Client: What surface of the target does the binder cover?

Consultant: It lies across a largely nonpolar patch of strands, loops and a short helical stretch on a PQQ-dependent sugar dehydrogenase from Flavobacteriales, of which this may be one domain. All structures and outcomes here are computed, not measured.

Client: The target sequence is: MSRKTILKIIPLMTAFVFSNSSAQRGIPPKDITKITHSTNYPEHLDFLPEMVNLLKVPDGWMVSIAASGLGKPRMLYHTPNGNLYVTRRDTGDVLLLKDTNNDGKFEEVKTVAAEFKGVHGITMKDGLMYLCNNNELRRYTVNTDGTLSNKEMLFNDMPSAGQHPNRTMDFGPDGKLYISIGTLCNDCKESDREAATMIQVDPSTGKRMIF

The starting 72-residue minibinder is: MSVRITLDSDGRIVVLNVVLSPDDRIRLYFLIAFDDDDGADYVLAVVEPRPSPNARPRRTSDSPRRVEIVVS

This is the structural model for those sequences.
């Protein structure tokens, strides 16, 4: 029996970034979720809560809706205290979702960053949140209630990704921030040395290098 | 330990951006929509172990090391 293609999921930010590294031994795992379908219906289908039951999960597990009404979110970041942050690339904001009763569902939704069109990448370290779009890296203080303050632009001149506008980023074990950069085109100019690379950022100085 | 989730929706489910809850919660959060056109709203879904009577607290070593999503 032919096995279905299985996409294995490890914490998305880290595994996804490194799966494209040429430094991998000759059998790189592809730790991403593949979504390979579209519909040709003339009108849009609304999601009904009962439709979650179309998902099949292993015995001993269950599936449910944890939040709705989020528009078109892109990246998730889950903190140990149970807060979940969601980037909305097209809206240009970040939502904070709070699970106030520890049931795994989110009762409170609040916008905590705005006016950041294209925002996609999100990560945290040492009480600071890092957000990026194609060109800009921002950093904020994370307050005890999960809101953000003290917006700081570290830089805004990363090369545009063209066909691959979605940045992902995470901290490595060395304490440096790593940001993925996609190609601008199939035949990109050499003058944009950062295209199709990974950028390493020193969070203490804001300086970056091609990694 | 690994967990396999099968999405059997006649190919109409779009899944984006999966995270495993940190530590002892053993919850998987992911974004889903039916249809990937620009009009679709995404919902956040969660997969977690079903509570059982008299279940002991789970240890961190019981968390899945790998989660597999199969779309069909």
């Amino acid at each position: 029996m032919s096995r279905k293609t299985i996409l294995k999921i490890i914490p998305l930010m880290t595994a996804f970034v490194f799966s494209n590294s040429s430094a991998q031994r000759g059998i790189p795992p592809k730790d991403i979720t593949k979504i390979t379908h579209s519909t040709n219906y003339p009108e849009h289908l609304d999601f009904l809560p009962e439709m979650v039951n179309l998902l099949k999960v292993p015995d001993g597990w269950m599936v449910s809706i944890a939040a709705s009404g989020l528009g078109k979110p892109r990246m998730l970041y889950h903190t140990p205290n149970g807060n979940l942050y969601v980037t909305r690339r097209d809206t240009g904001d970040v939502l904070l979702l709070k699970d106030t009763n520890n049931d795994g569902k989110f009762e409170e939704v609040k916008t905590v960053a705005a006016e950041f069109k294209g925002v996609h990448g999100i990560t945290m370290k040492d009480g600071l949140m890092y957000l990026c779009n194609n060109n800009e890296l921002r950093r904020y203080t994370v307050n005890t209630d999960g809101t953000l303050s003290n917006k700081e632009m570290l830089f805004n001149d990363m090369p545009s990704a063209g066909q691959h506008p979605n940045r992902t980023m995470d901290f490595g074990p060395d304490g440096k921030l790593y940001i993925s950069i996609g190609t601008l085109c199939n035949d990109c100019k050499e003058s944009d040395r950062e295209a199709a690379t990974m950028i390493q950022v020193d969070p203490s100085t804001g300086k970056r290098m091609i990694f | 330990m690994s967990v396999r989730i099968t999405l059997d929706s006649d190919g109409r489910i779009v899944v984006l951006n999966v995270v495993l809850s940190p530590d002892d919660r053993i919850r998987l959060y992911f974004l889903i929509a039916f249809d990937d056109d620009d009009g679709a709203d995404y919902v956040l879904a969660v997969v977690e172990p079903r509570p059982s009577p008299n279940a002991r607290p789970r240890r961190t070593s019981d968390s899945p090391r790998r989660v597999e999503i199969v779309v069909s």

What happens with the binder changes Arg4Glu, Thr6Glu and Ile32Val?

Consultant: The mutant is predicted to be neutral. Thr6, in the first strand, only grazes target Lys56, whereas Glu6 makes a salt bridge and a backbone hydrogen bond with it. Position 4 stays peripheral, and Val32 keeps the contact with target Phe47. Binder Asp8 and Ile13 lose contacts as the pose shifts, perhaps offsetting the gain. The starting design remains the current lead.

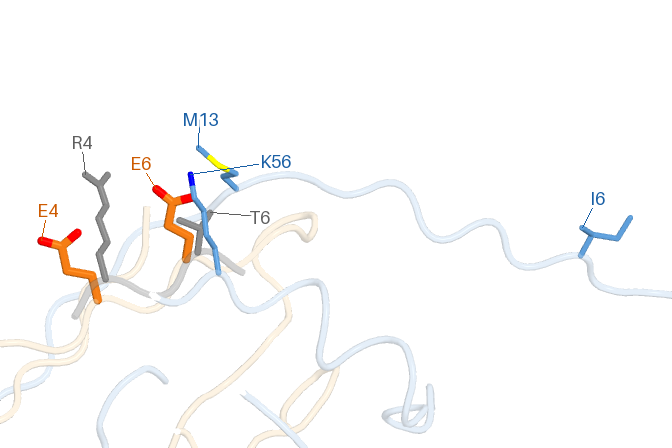
Thr6Glu and Arg4Glu near target Lys56, with old side chains gray, new ones orange and target residues blue. Here and below, any dashes link polar atoms that lie close in one sampled model; the text goes by what most predictions agree on, which may be fewer bonds.

Client: And Val19Met, Tyr29Gln and Tyr42Glu?

Consultant: Together they are predicted to be strongly deleterious, and the binder can no longer be placed reliably. In the current lead, Val19 touches target Leu76, Tyr29 lies against target Ala66, His78, Gly104 and Phe106, and Tyr42 rests on target Lys72 and Pro73. Losing two broad aromatic rings is a plausible cause, though no change is isolated.

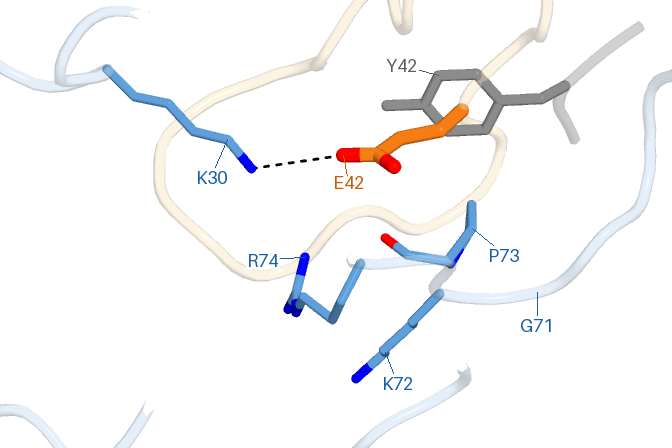
Tyr42Glu with target Gly71, Lys72, Pro73 and Arg74.

Client: What about Val18Ala alone?

Consultant: It is predicted to be neutral and is not kept. Neither side chain at this second-strand position touches the target consistently. Binder Asp8 gains a backbone hydrogen bond to target Leu54, while binder Ile13 leaves target Leu55.

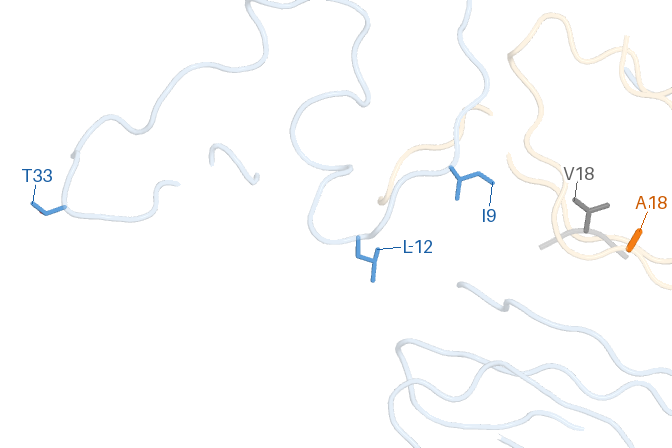
Val18Ala with target Ile9, Leu12 and Thr33.

Client: How does Phe34Pro fare?

Consultant: The prediction is neutral, so the current lead stands. Phe34, in the third strand, reaches target Phe47, Met51 and Leu54, while proline keeps only Phe47. The ring's extra reach appears dispensable.

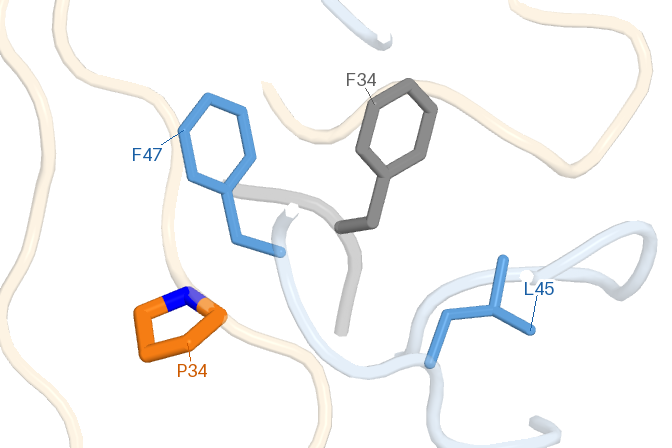
Phe34Pro near target Leu45 and Phe47, with the old binder laid onto the new pose.

Client: Suppose we combine Asn17His, Asp37Glu and Leu44Phe.

Consultant: That is predicted to be deleterious, with no dependable binding arrangement. Asn17 originally hydrogen-bonds to the backbone of target Arg74, and Asp37 is marginal. Leu44, in the fourth strand, nestles among target Ala66, Ala67, Leu76, Leu84 and Phe106. Larger rings might crowd that pocket or disturb the hydrogen bond, but the effects cannot be separated.

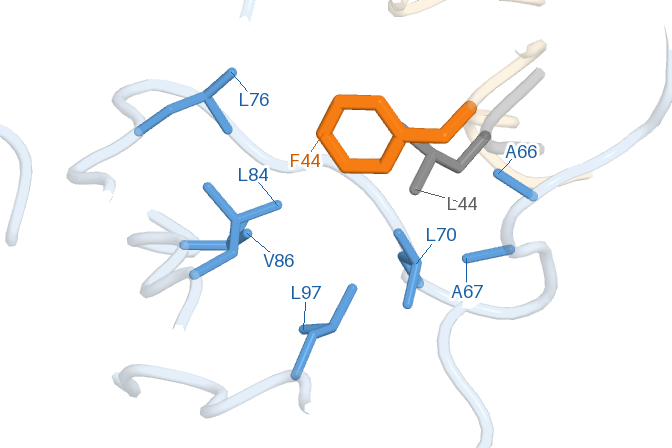
Leu44Phe among target Ala66, Ala67, Leu76 and Leu84.

Client: What of Val18Ala with Pro22Gly and Ser61Ala?

Consultant: This mutant is predicted to be beneficial and becomes the current lead. Pro22 leans on target His78 and Pro80, whereas Gly22 hydrogen-bonds to His78 through its backbone. Its neighbors Ser21 and Asp23 now meet target His78 and Pro80, respectively. Ala18 just brushes target Leu76, and binder position 61 stays clear of the interface. Glycine's flexibility may let the loop settle, although it shares the result with two other changes.

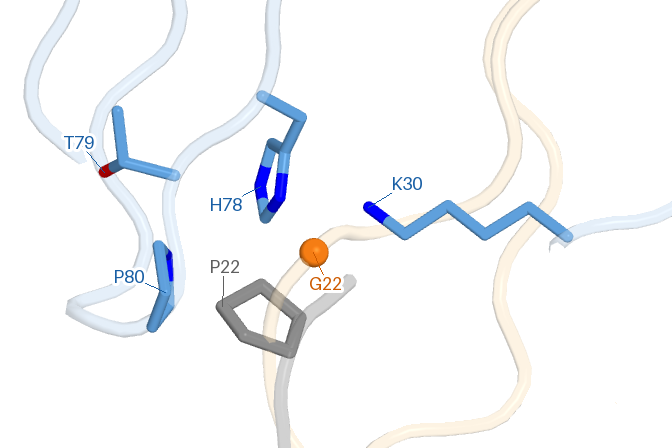
Pro22Gly beside target His78, Thr79 and Pro80.

Client: And Asp8Pro?

Consultant: It is predicted to be beneficial, and we carry it forward. This loop residue trades contact with target Lys56 for target Leu54, a natural partner for proline's nonpolar ring. Binder Val3 and Ile5 gain target Pro58 and Leu55, though a few contacts elsewhere lapse. A stiffer loop may help seat the first strand.

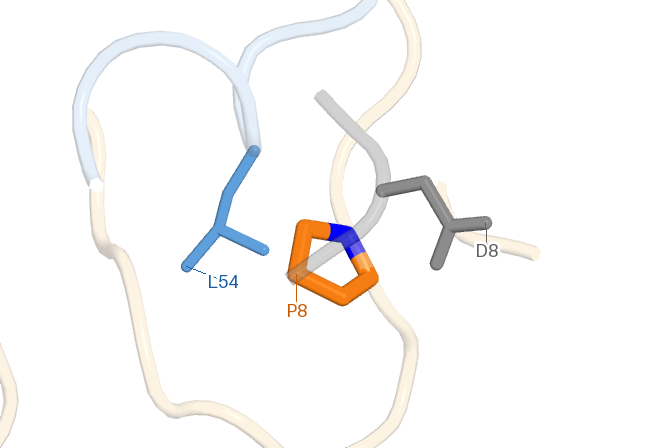
Asp8Pro beside target Leu54, with the old binder laid onto the new pose.

Client: What do Asp37Ser, Ala45Phe and Val46Asp do?

Consultant: Their joint effect is predicted to be deleterious. Phe45 reaches target Phe47, Val52, Leu55 and Val63, where alanine hardly touches anything. Asp46 keeps the backbone bond to target Ser64 but loses valine's contact with target Ala66, and position 37 remains marginal. Aspartate is a poor strand former and dislikes nonpolar surroundings, which may outweigh the added packing.

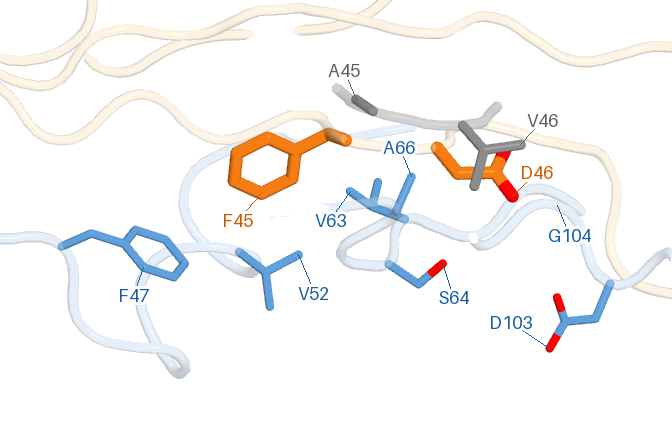
Ala45Phe and Val46Asp with target Phe47, Val52, Val63, Ser64 and Ala66.

Client: How about Ser21Asp, Ala40Lys and Glu48Ser?

Consultant: These are predicted to be deleterious as a set. Asp21 still meets target His78, while Lys40 loses alanine's faint touch on target Lys72, possibly through charge repulsion. Ser48 retains the backbone bond to target Met62 but no longer rests against it. Binder Tyr42 also loses its backbone bond to target Gly71, so the cost may be spread around.

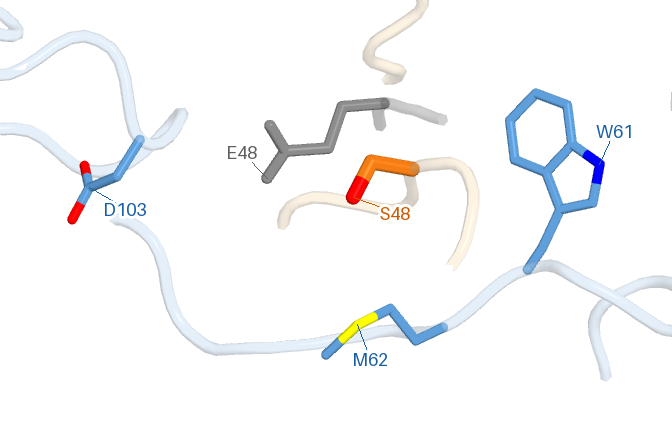
Glu48Ser with target Trp61, Met62 and Asp103.

Client: And Tyr29Ser, Asp37Asn and Arg59Trp?

Consultant: The predicted effect is deleterious. Serine gives up the tyrosine's broad contact and its hydrogen bond to the backbone of target Gly104, merely skimming target Leu76 and His78. Asn37 gains hydrogen bonds to target His44 and Lys72, and position 59 stays out of contact. The missing ring is the likeliest explanation.

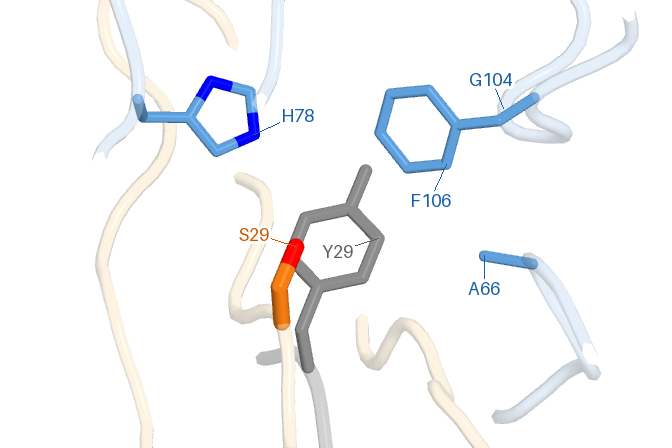
Tyr29Ser with target Ala66, His78, Gly104 and Phe106.

Client: What about Thr6Ser, Gly22Pro and Arg66Val?

Consultant: This combination is predicted to be deleterious. Ser6 preserves the backbone bond to target Lys56, and binder position 66 stays peripheral. Pro22 touches target His78, Thr79 and Pro80, but glycine's hydrogen bond disappears, along with the contacts of binder Ser21 and Asp23. That reverses the earlier loop rearrangement and supports, without proving, a preference for glycine.

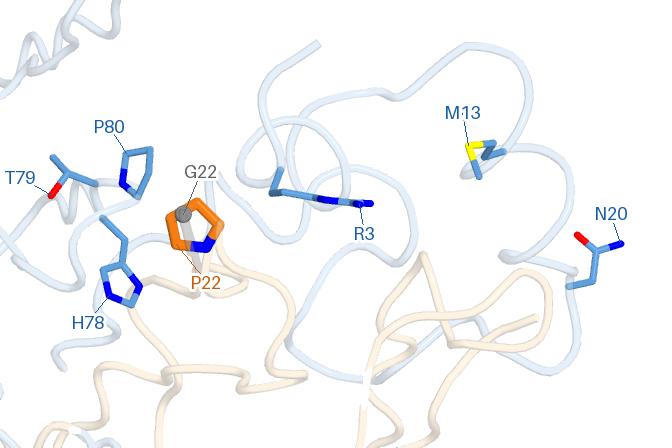
Gly22Pro beside target His78, Thr79 and Pro80.

Client: What does Glu48Met do alone?

Consultant: It is predicted to be strongly deleterious. The binder adopts a different pose, in which Met48 touches target Trp61 and the backbone pairing with target Met62 is gone. Methionine could make that same bond, so the contacts do not fully explain the result. Glutamate may help hold this strand in place.

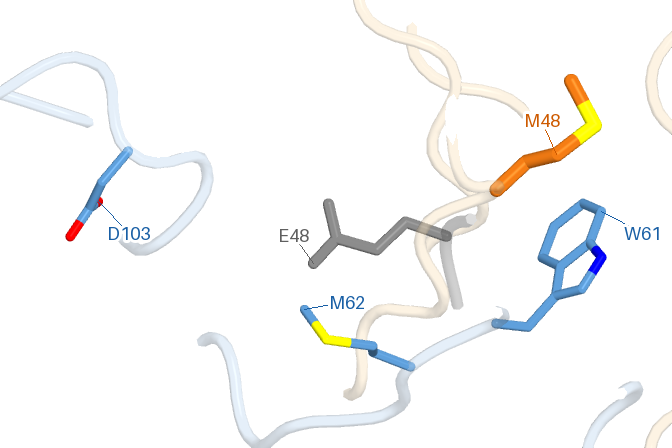
Glu48Met with target Trp61, Met62 and Asp103.

Client: And Val3Trp, Arg25His and Tyr42Asp?

Consultant: Here the prediction is deleterious. Trp3 meets the same target residues as valine, Pro58 and Trp61, and His25 loses a faint contact with target Asn102. Asp42 keeps target Pro73 but loses both target Lys72 and the backbone bond to target Gly71. As with glutamate earlier, an acid may be a poor substitute for tyrosine's flat surface, even beside a lysine.

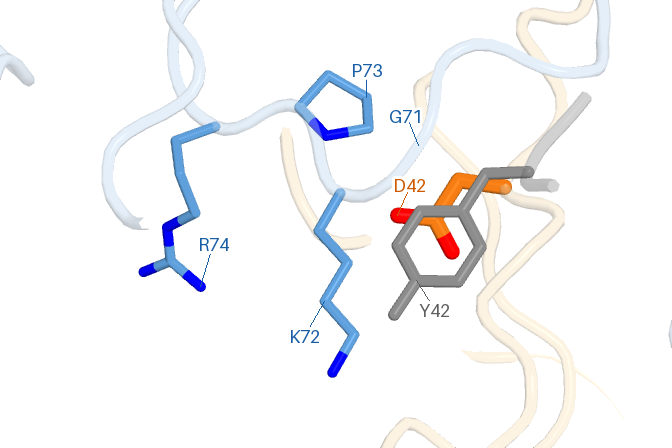
Tyr42Asp with target Gly71, Lys72, Pro73 and Arg74.

Client: What if Phe34Pro comes with Ile69Val and Val71Pro?

Consultant: The three are predicted to be beneficial, giving a new current lead. Pro34 keeps target Phe47 and releases target Met51, which binder Ile13 picks up. Binder Phe30 and Leu31 gain target Val63 and Leu76. Binder positions 69 and 71, in the fifth strand, make no lasting target contact, so any effect is probably indirect. Phe34Pro alone was neutral in an earlier background and cannot simply take the credit.

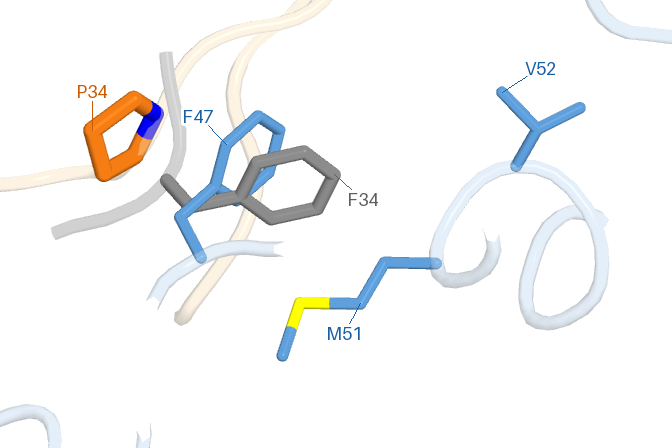
Phe34Pro with target Phe47, Met51 and Val52.

Client: How does Asn17Gly fare?

Consultant: On its own it is predicted to be deleterious. Asparagine hydrogen-bonds to the backbone of target Arg74, while glycine only grazes target Leu76. Binder Phe30 also loses target Leu55 and Val63. Removing a polar anchor and loosening the strand could both contribute.

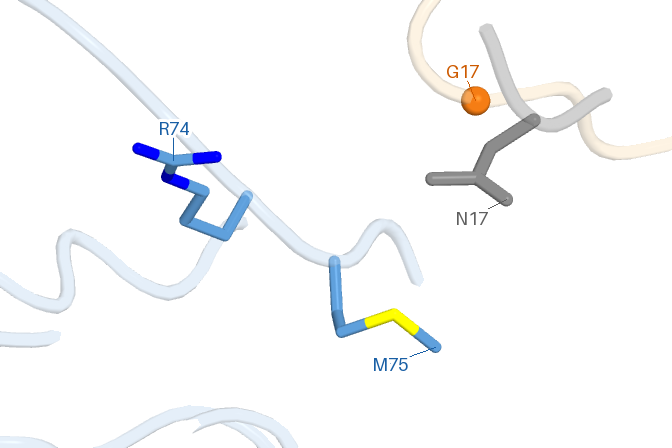
Asn17Gly beside target Arg74 and Met75.

Client: What about Gly11Ser, Ile26Phe and Glu48Ser?

Consultant: This mutant is predicted to be deleterious. Ser11 brushes target Leu45 and Met51, while Phe26, despite its size, makes less contact with target Trp61 than isoleucine does. Ser48 again keeps its backbone bond to target Met62. Both Ser48 mutants fall behind, but each carries other changes.

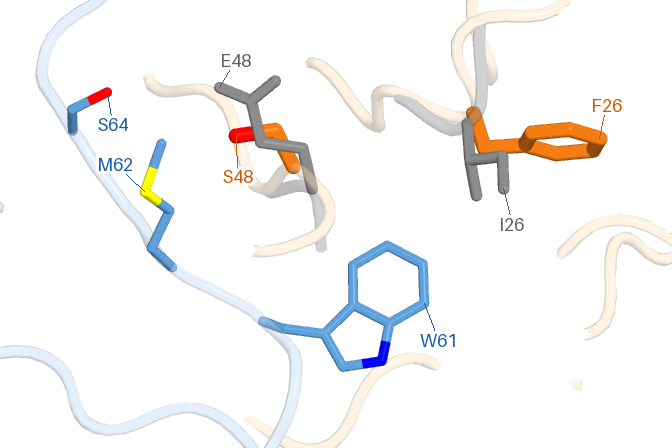
Glu48Ser and Ile26Phe with target Trp61, Met62 and Ser64.

Client: And Val19Ala?

Consultant: It is predicted to be neutral, leaving the current lead in place. Alanine still reaches target Leu76, so a small nonpolar side chain seems sufficient.

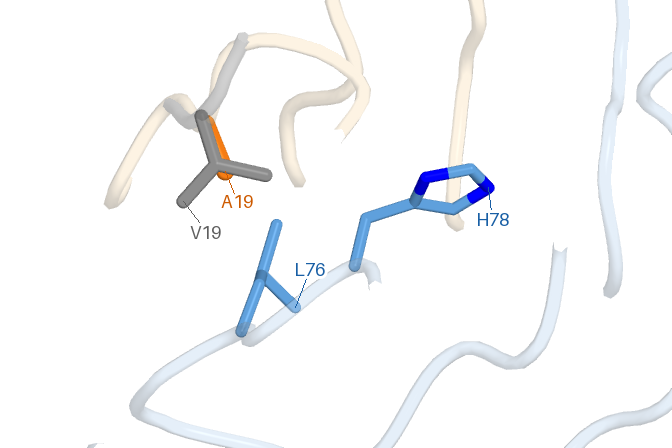
Val19Ala beside target Leu76 and His78.

Client: Which design is best overall?

Consultant: The one carrying Asp8Pro, Val18Ala, Pro22Gly, Phe34Pro, Ser61Ala, Ile69Val and Val71Pro. It is predicted to be far better than the start, with a confidently modelled interface.

Its sequence is: MSVRITLPSDGRIVVLNAVLSGDDRIRLYFLIAPDDDDGADYVLAVVEPRPSPNARPRRTADSPRRVEVVPS

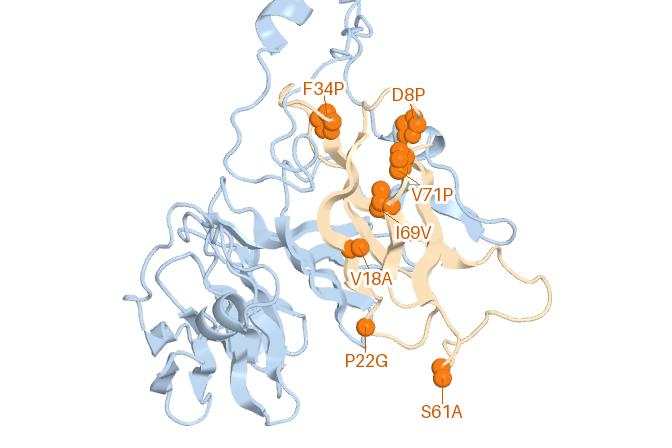
The whole final complex, with the target pale blue, the binder pale orange and side chains that differ from the start as orange spheres.

Client: So what does this target want from a binder?

Consultant: The predictions favor backbone pairing supported by well-fitted nonpolar side chains. Binder Leu44, Val46, Glu48 and Arg50 pair along the target from Ala67 back to Gly60, with Leu44 also filling the pocket by target Leu76 and Phe106. Tyrosines at binder 29 and 42 cover the surfaces around target Gly104 and Pro73, and Ile26 suits target Trp61.

Single changes give the firmest support to binder Pro8, Asn17 and Glu48, and show that valine or alanine serves at 19. Glycine at 22 and proline at 34 appear in favorable combinations. The predictions disfavor methionine at 48 and glycine at 17. With less certainty, since the changes come in groups, they also disfavor smaller polar replacements for either tyrosine, aspartate at 46, and phenylalanine at 26 or 44.